Student: Which surface of rubrerythrin does this nanobody cover? Here are the sequences, each numbered straight through, without antibody-specific numbering.

Target: MIKKYSKLMIEEITSADNYINMACKMKSTDEETAENFFEMAKQELHHKDILDHALKNIIDECEDENKAEAMNVIYDFMKDIIADMEAPVLAKMKTFN

Starting nanobody: QVQLQESGGGLVQPGGSLRLSCAASGSITDDDIVGWYRQAPGKQREPVAISFTVGITNYAEPVKGRFTISRDNAQNKVYLQMNSLKPEDTAVYYCWLREDETEEFSWGQGTQVTVSS

Here is the predicted structure of the unmutated complex.
């Protein structure tokens, strides 16, 4: 489950990156379309947050303490990777405004 | 159940390098998660490096830029290249594997790394 949720979160960030790139590209020629892509990028990052919450709940519900500890280590490392992937998307969104 | 055996530890001077190996008794697939953690005497174990799939890796802050995790799935091995070693890197290093299909964890026996002047 951790790997499936982590993969979905990465896909949401990738989609958000594609949308923010399109928003920035269109800003000077079609502002309405650029703003729509910006909103789509925000929505994909919200989807990533929903997935993150769901994953954390699955880990917190694990009854095997040794498995739960190991899953938390994996989760913490994956969160670092996700944060590194998300940072340039957030920076572009900040620049867009 | 996959069994893991580390090797390559030893005594090294500060600034030196070591390469740890972890041999798996079964297949490591591209979807398996592999990693290393370490534990110094009297301290809590801490994560060192993780490989989620081929090409996606992460490292703990104290070792970023100095350590590199890699894997050779064809030979069922995981490696940790440790460069620019410091006394604070002294610990027992353990490899671990989480199989994607079974979601089971396997832990190695550990190999001692000692960095001293």
């Amino acid at each position: 489950m951790i790997k499936k949720y982590s993969k979905l979160m990465i896909e949401e960030i990738t989609s958000a990156d594609n949308y923010i790139n399109m928003a920035c590209k269109m800003k000077s020629t079609d502002e309405e379309t650029a703003e729509n892509f910006f909103e789509m990028a925000k929505q994909e990052l919200h989807h990533k947050d929903i997935l993150d919450h769901a994953l954390k709940n699955i880990i917190d519900e694990c009854e095997d303490e040794n498995k739960a500890e190991a899953m938390n280590v994996i989760y913490d490392f994956m969160k670092d990777i996700i944060a590194d992937m998300e940072a340039p998307v957030l920076a572009k969104m900040k620049t867009f405004n | 159940q996959v069994q893991l055996q580390e090797s390559g530890g030893g005594l090294v001077q500060p600034g030196g390098s070591l390469r740890l190996s972890c041999a798996a008794s079964g297949s490591i697939t591209d979807d398996d998660i592999v990693g290393w953690y370490r534990q110094a005497p009297g301290k809590q174990r801490e994560p060192v490096a993780i490989s989620f799939t081929v090409g996606i890796t992460n490292y703990a802050e104290p070792v970023k830029g100095r350590f590199t995790i890699s894997r050779d799935n064809a030979q069922n091995k995981v490696y940790l290249q440790m460069n620019s070693l410091k006394p604070e890197d002294t610990a027992v290093y353990y490899c671990w594997l989480r199989e994607d299909e079974t979601e089971e964890f396997s832990w190695g026996q550990g190999t001692q790394v000692t960095v001293s002047s």

Tutor: It covers a largely hydrophobic helical face of the target, formed by A70, M71, V73, I74, F77, M78 and I81, and reaches M1 and K3 at the N-terminus. All the structures and binding effects we discuss are computed, not measured.

Student: The first candidate is E103M, in CDR3. The binder's glutamate hydrogen-bonds to the backbone of the target's M1. What happens?

Tutor: It comes out behind the starting design in the prediction. No reliable binding arrangement emerges, so the cause is uncertain, though methionine's side chain cannot replace that bond.

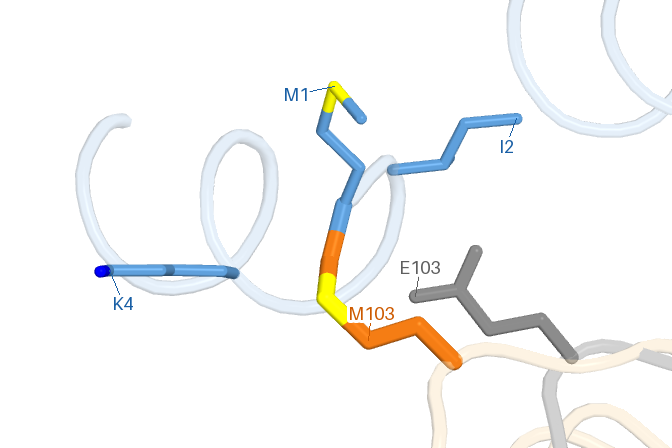
E103M beside the target's M1, I2 and K4, with the old side chain gray, the new one orange and target residues blue. Dashes in these pictures mark polar contacts in a single prediction; the text follows the consensus of the predictions, so the two can differ.

Student: What about N58H in CDR2? The asparagine hydrogen-bonds to the backbone of the target's F77 and rests against F77 and I81.

Tutor: The prediction puts it level, so the starting design remains the current lead. Histidine loses the bond and lies against the target's D80 and I81. Among other shifts, binder D100 gains a salt bridge to target K3, so gains and losses may cancel.

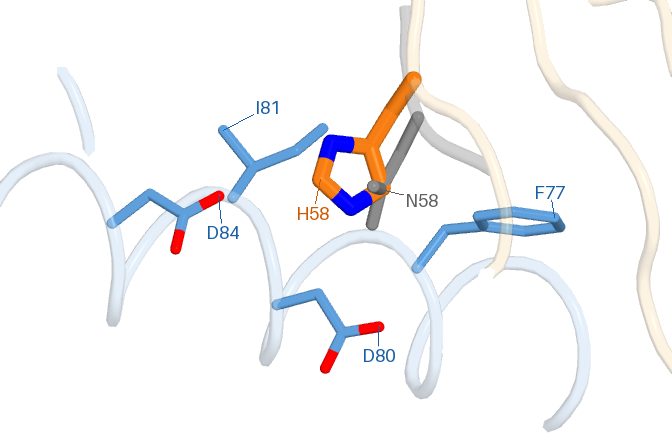
N58H with the target's F77, D80, I81 and D84.

Student: And D31G with I50F? In CDR1, D31 meets the target's K3 through packing, a salt bridge and a backbone hydrogen bond. In CDR2, I50 lies against the target's I74 and F77.

Tutor: The pair comes out behind in the prediction and cannot be placed with confidence. Losing a charge or adding bulk could each hurt, and this candidate cannot separate them.

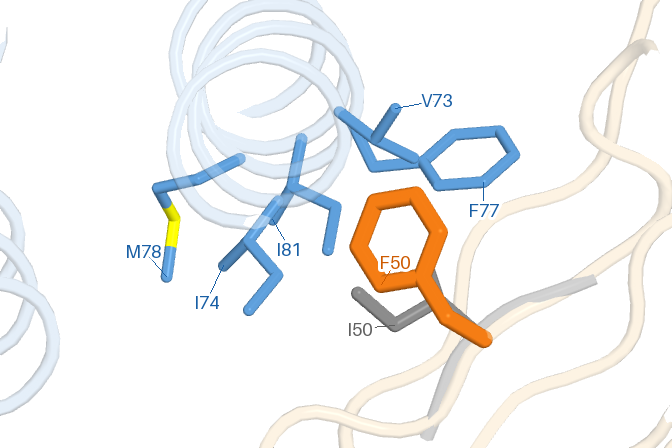
I50F, with the variant laid onto the earlier design's pose, near the target's V73, I74, F77, M78 and I81.

Student: Suppose I50W is paired with E103V, changing the residues that touch the target's I74 and F77 and bond to its M1 backbone.

Tutor: Predicted binding falls behind the current lead, with no dependable pose. Tryptophan may crowd the helix, and valine has no polar side chain for that bond, but neither can be singled out.

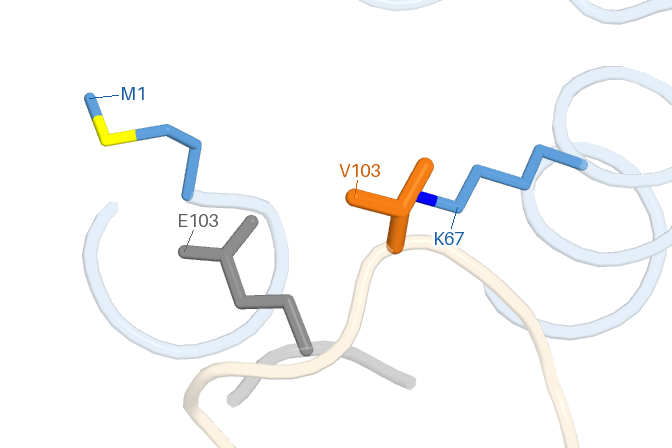
E103V, with the variant laid onto the earlier design's pose, near the target's M1 and K67.

Student: How about F52Y with R98F? F52 in CDR2 contacts the target's F77, M78 and I81, while R98 in CDR3 only grazes its M1 and I74.

Tutor: Together they come out ahead in the prediction and become the current lead. Y52 hydrogen-bonds with the target's K3 and S6 and packs against K3, S6 and M78, while F98 settles on I74. A hydroxyl plausibly suits the polar edge of the patch, and a nonpolar ring its center, but the credit is shared.

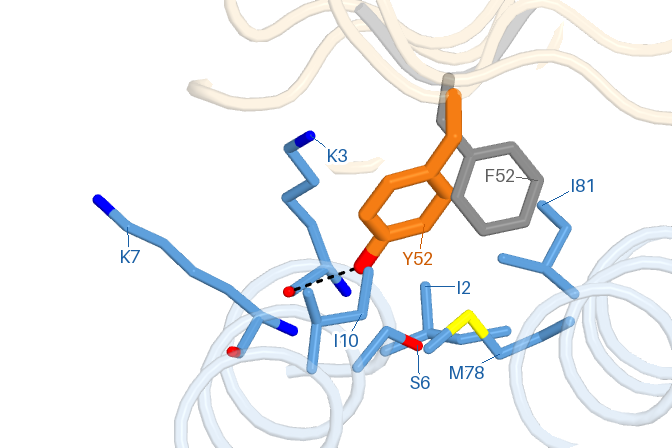
F52Y with the target's I2, K3, S6, K7, I10, M78 and I81.

Student: On that lead, binder I50 touches the target's F77. What does I50F do alone?

Tutor: This candidate comes out behind in the prediction, and its placement is unresolved. Every candidate with an aromatic ring here has lost ground, which suggests limited room.

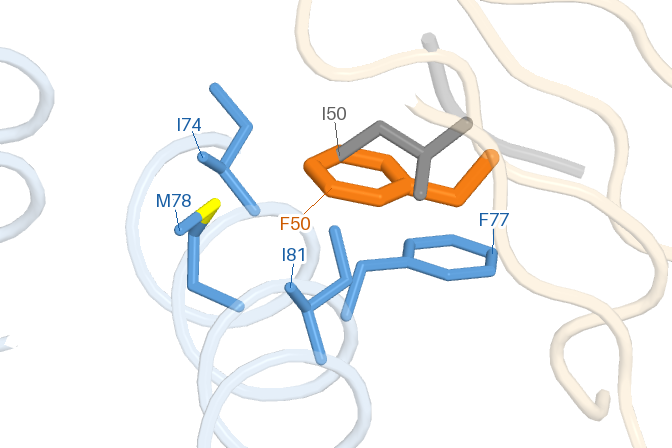
I50F with the target's I74, F77, M78 and I81.

Student: And T53S in CDR2, where threonine just brushes the target's K3?

Tutor: The prediction is essentially unchanged, so threonine stays. Serine makes the same faint contact, suggesting that the methyl group contributes little.

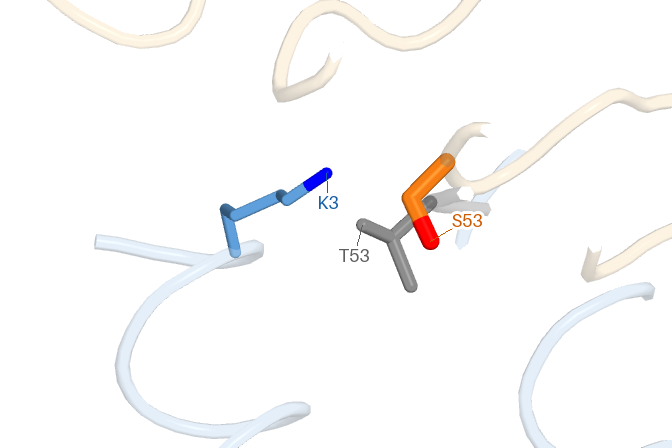
T53S with the target's K3.

Student: D32 in CDR1 has no consistent contact with the target. What does D32F do?

Tutor: It comes out ahead in the prediction and joins the current lead. F32 itself only skims the target's K3. Elsewhere, binder D30 gains a backbone hydrogen bond to K3, and P47 and I50 reach the target's V73, while Y52 loses some contacts with K3 and S6. The benefit may be indirect, through how the loop sits.

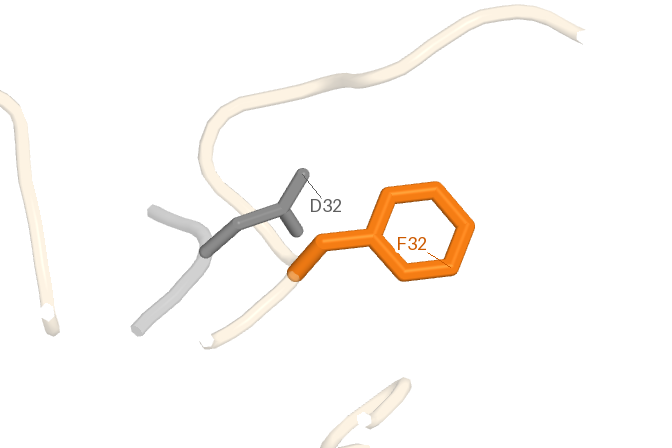
D32F, with no target residue close enough to be drawn.

Student: What about N58L? The asparagine still bonds to the target's F77 backbone and touches F77 and I81.

Tutor: The prediction leaves it far behind. Leucine contacts the target's I10, I81 and M85 instead, while binder I33 loses I74, and P47 and I50 lose V73. The binder appears to shift, giving up central packing.

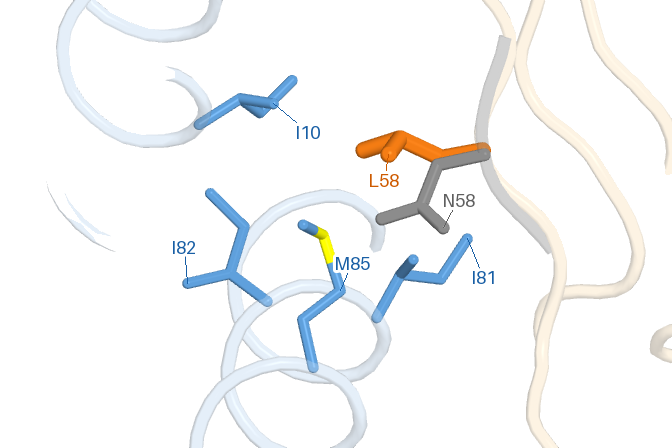
N58L, with the old binder laid onto the new pose, near the target's I10, I81, I82 and M85.

Student: Binder D31 now makes only glancing contact with the target's K3. How does D31E fare?

Tutor: It comes out even in the prediction and is not kept. Glutamate preserves the charge and engages K3 no more closely, so its extra length seems to add nothing.

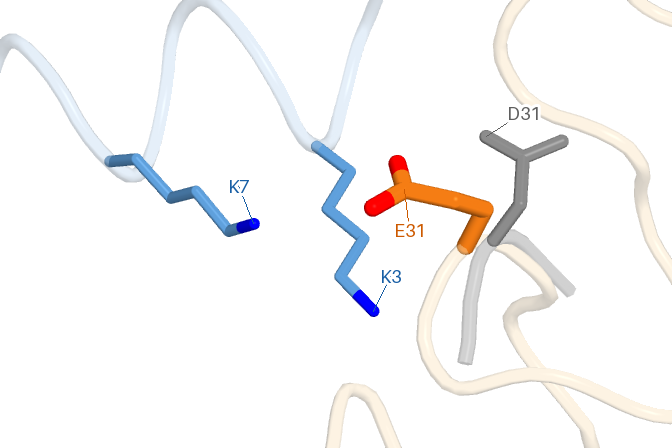
D31E with the target's K3 and K7.

Student: And N58R, replacing the asparagine that bonds to the target's F77 and touches I81?

Tutor: Arginine comes out far behind in the prediction. It retains packing on F77 and I81 and forms a salt bridge with the target's D84, but the bond to F77 disappears and binder I50 loses V73. An exposed salt bridge may be poor compensation for a disturbed fit.

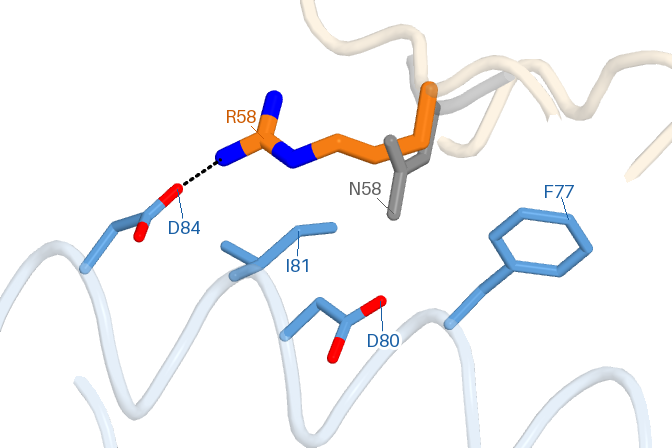
N58R with the target's F77, D80, I81 and D84.

Student: F105 in CDR3 lies across the target's K67, A70, M71 and I74. What happens with F105M?

Tutor: Predicted binding drops far behind the current lead. Methionine touches the target's A70, V73 and I74 but leaves K67 and M71. Binder I50 also loses V73, and Y52 loses F77. A flexible chain probably cannot seat the loop as the flat ring does.

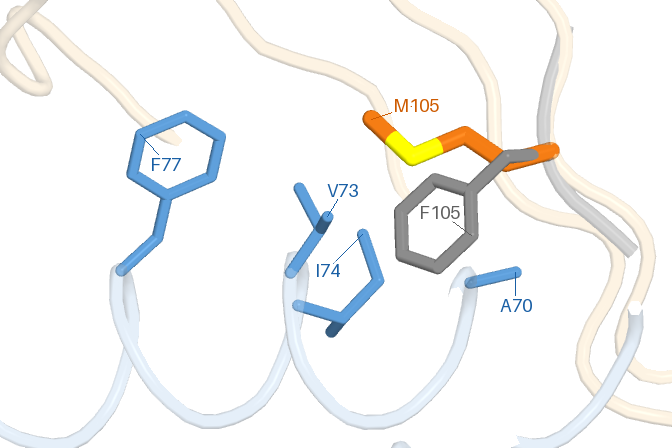
F105M, with the old binder laid onto the new pose, near the target's A70, V73, I74 and F77.

Student: Binder E103 now touches the target's M71 and makes a backbone hydrogen bond to K67. What about E103Y?

Tutor: The two designs are about tied in the prediction, so the lead stands. Tyrosine keeps both interactions and adds the target's M1, apparently without net benefit.

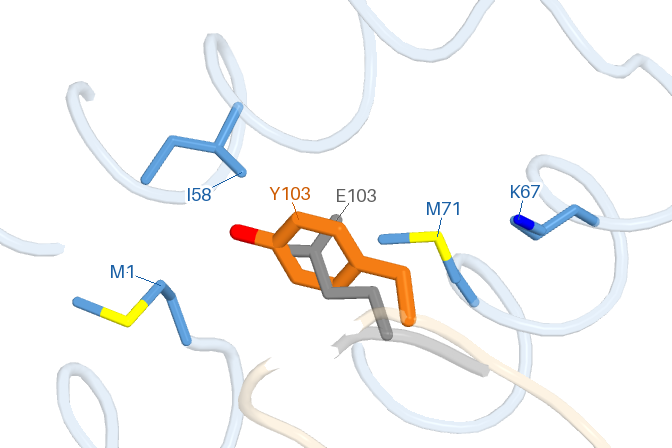
E103Y with the target's M1, I58, K67 and M71.

Student: And E103M on this lead, starting from those same contacts with the target's M71 and K67?

Tutor: Here it comes out ahead in the prediction and is carried forward. Methionine keeps the backbone bond and packs against the target's M1, I58 and M71. Its flexible, nonpolar chain may fit this nook better than tyrosine, which misses I58. The same mutation fell behind on the starting design, where glutamate bonded to M1, so its value evidently depends on the rest of the binder.

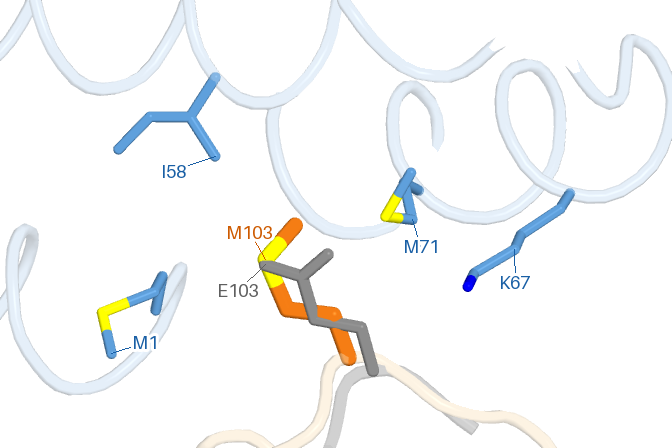
E103M with the target's M1, I58, K67 and M71.

Student: Binder N58 now meets only the target's F77, by packing and its hydrogen bond. How does N58W do?

Tutor: It comes out behind in the prediction. Tryptophan touches F77 without the bond. Binder Y52 and I56 gain contacts, but P47 loses the target's F77, and I50 loses V73 and I74. The large ring may displace its neighbors from the helix.

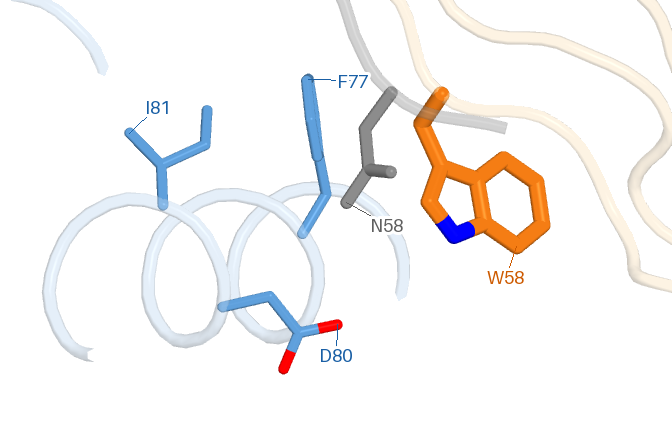
N58W with the target's F77, D80 and I81.

Student: What if that asparagine, bonded to the target's F77, is changed by N58E?

Tutor: The prediction places it behind the current lead. Glutamate touches the target's F77 and I81, lacks the bond, and sits near D80, where like charges probably repel. All the replacements here lose that bond, yet histidine held level on the starting design, so the bond alone cannot explain the pattern.

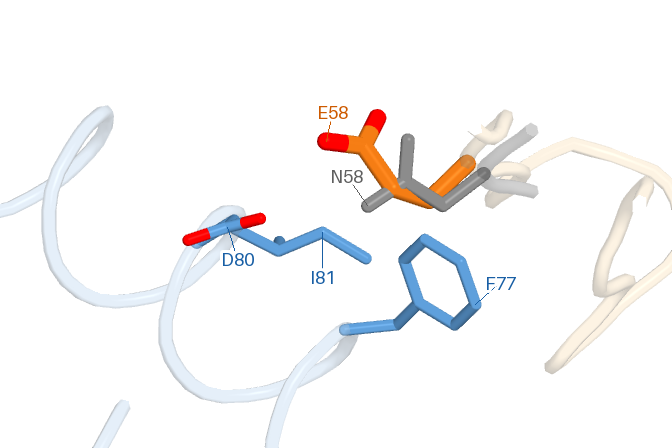
N58E with the target's F77, D80 and I81.

Student: What about D100S in CDR3? The aspartate hydrogen-bonds to the target's backbone from M1 through K4, packs against M1, I2 and K3, and shares a backbone-to-backbone bond with M1.

Tutor: Serine comes out far behind in the prediction, with no trustworthy pose to inspect. A carboxylate can accept several hydrogen bonds from the exposed backbone NH groups at the start of a helix. A short, neutral serine probably cannot sustain that network.

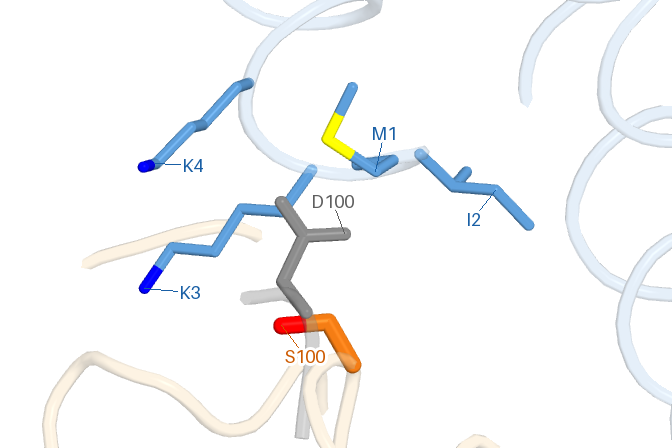
D100S with the target's M1, I2, K3 and K4.

Student: And F105Y, where phenylalanine covers the target's K67, A70, M71 and I74?

Tutor: In the prediction it ends up far behind. Of those contacts, tyrosine keeps only A70. Binder M103 loses the target's M1, although E101 gains a salt bridge with K4. The hydroxyl may be hard to accommodate on this nonpolar surface. Together with methionine's result, that suggests both shape and polarity matter.

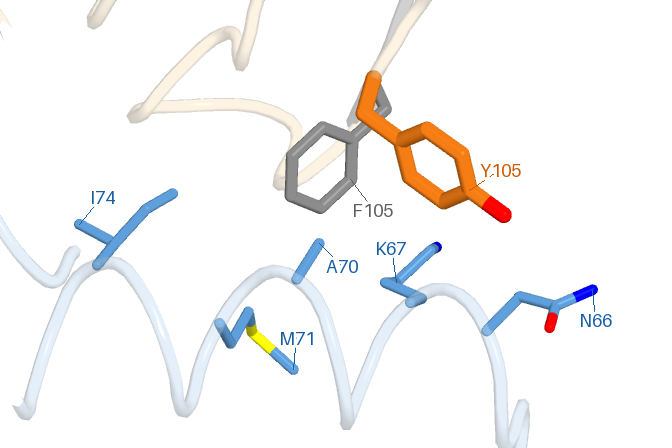
F105Y with the target's N66, K67, A70, M71 and I74.

Student: Which design is best overall?

Tutor: The one carrying D32F, F52Y, R98F and E103M. It comes out far ahead of the start in the prediction, although confidence in its modelled interface is only moderate.

Final nanobody: QVQLQESGGGLVQPGGSLRLSCAASGSITDDFIVGWYRQAPGKQREPVAISYTVGITNYAEPVKGRFTISRDNAQNKVYLQMNSLKPEDTAVYYCWLFEDETMEFSWGQGTQVTVSS

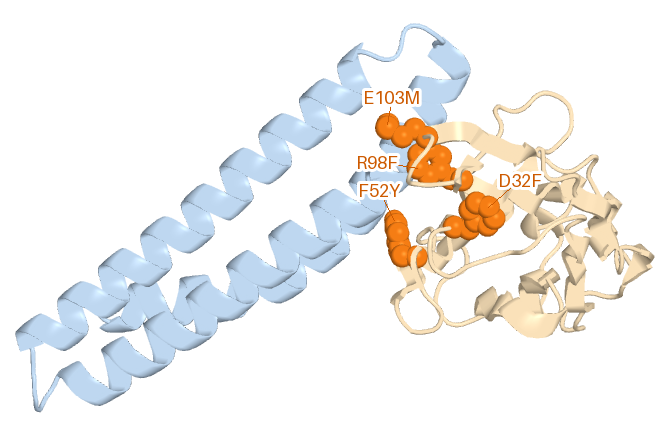
The final complex, with the target pale blue, the binder pale orange and the side chains that differ from the start as orange spheres.

Student: So what does this target want from a binder?

Tutor: The predictions favor close nonpolar packing along the target's helix from A70 to I81. Binder I33, I50, Y52, W96, F98 and F105 gather around the target's I74, with framework P47 and W107 extending the cover. Position 50 appears to prefer a compact aliphatic side chain, and 105 a plain phenyl ring. Y52 and F98 are favored as a pair, adding hydrogen bonding and aromatic packing.

Around that core, the predictions favor aspartate at binder position 100 to hold the target's N-terminal backbone, and a small, neutral, polar asparagine at 58 beside the target's F77. With the other mutations present, methionine at 103 suits the target's M1, I58 and M71. Phenylalanine at 32 is favored too, though direct contact does not explain why.

They argue against aromatic bulk at binder position 50, leucine, tryptophan or charge at 58, serine at 100, and methionine or tyrosine at 105. A new contact at the rim is rarely a predicted gain if it loosens the packing on the target's V73, I74 and F77.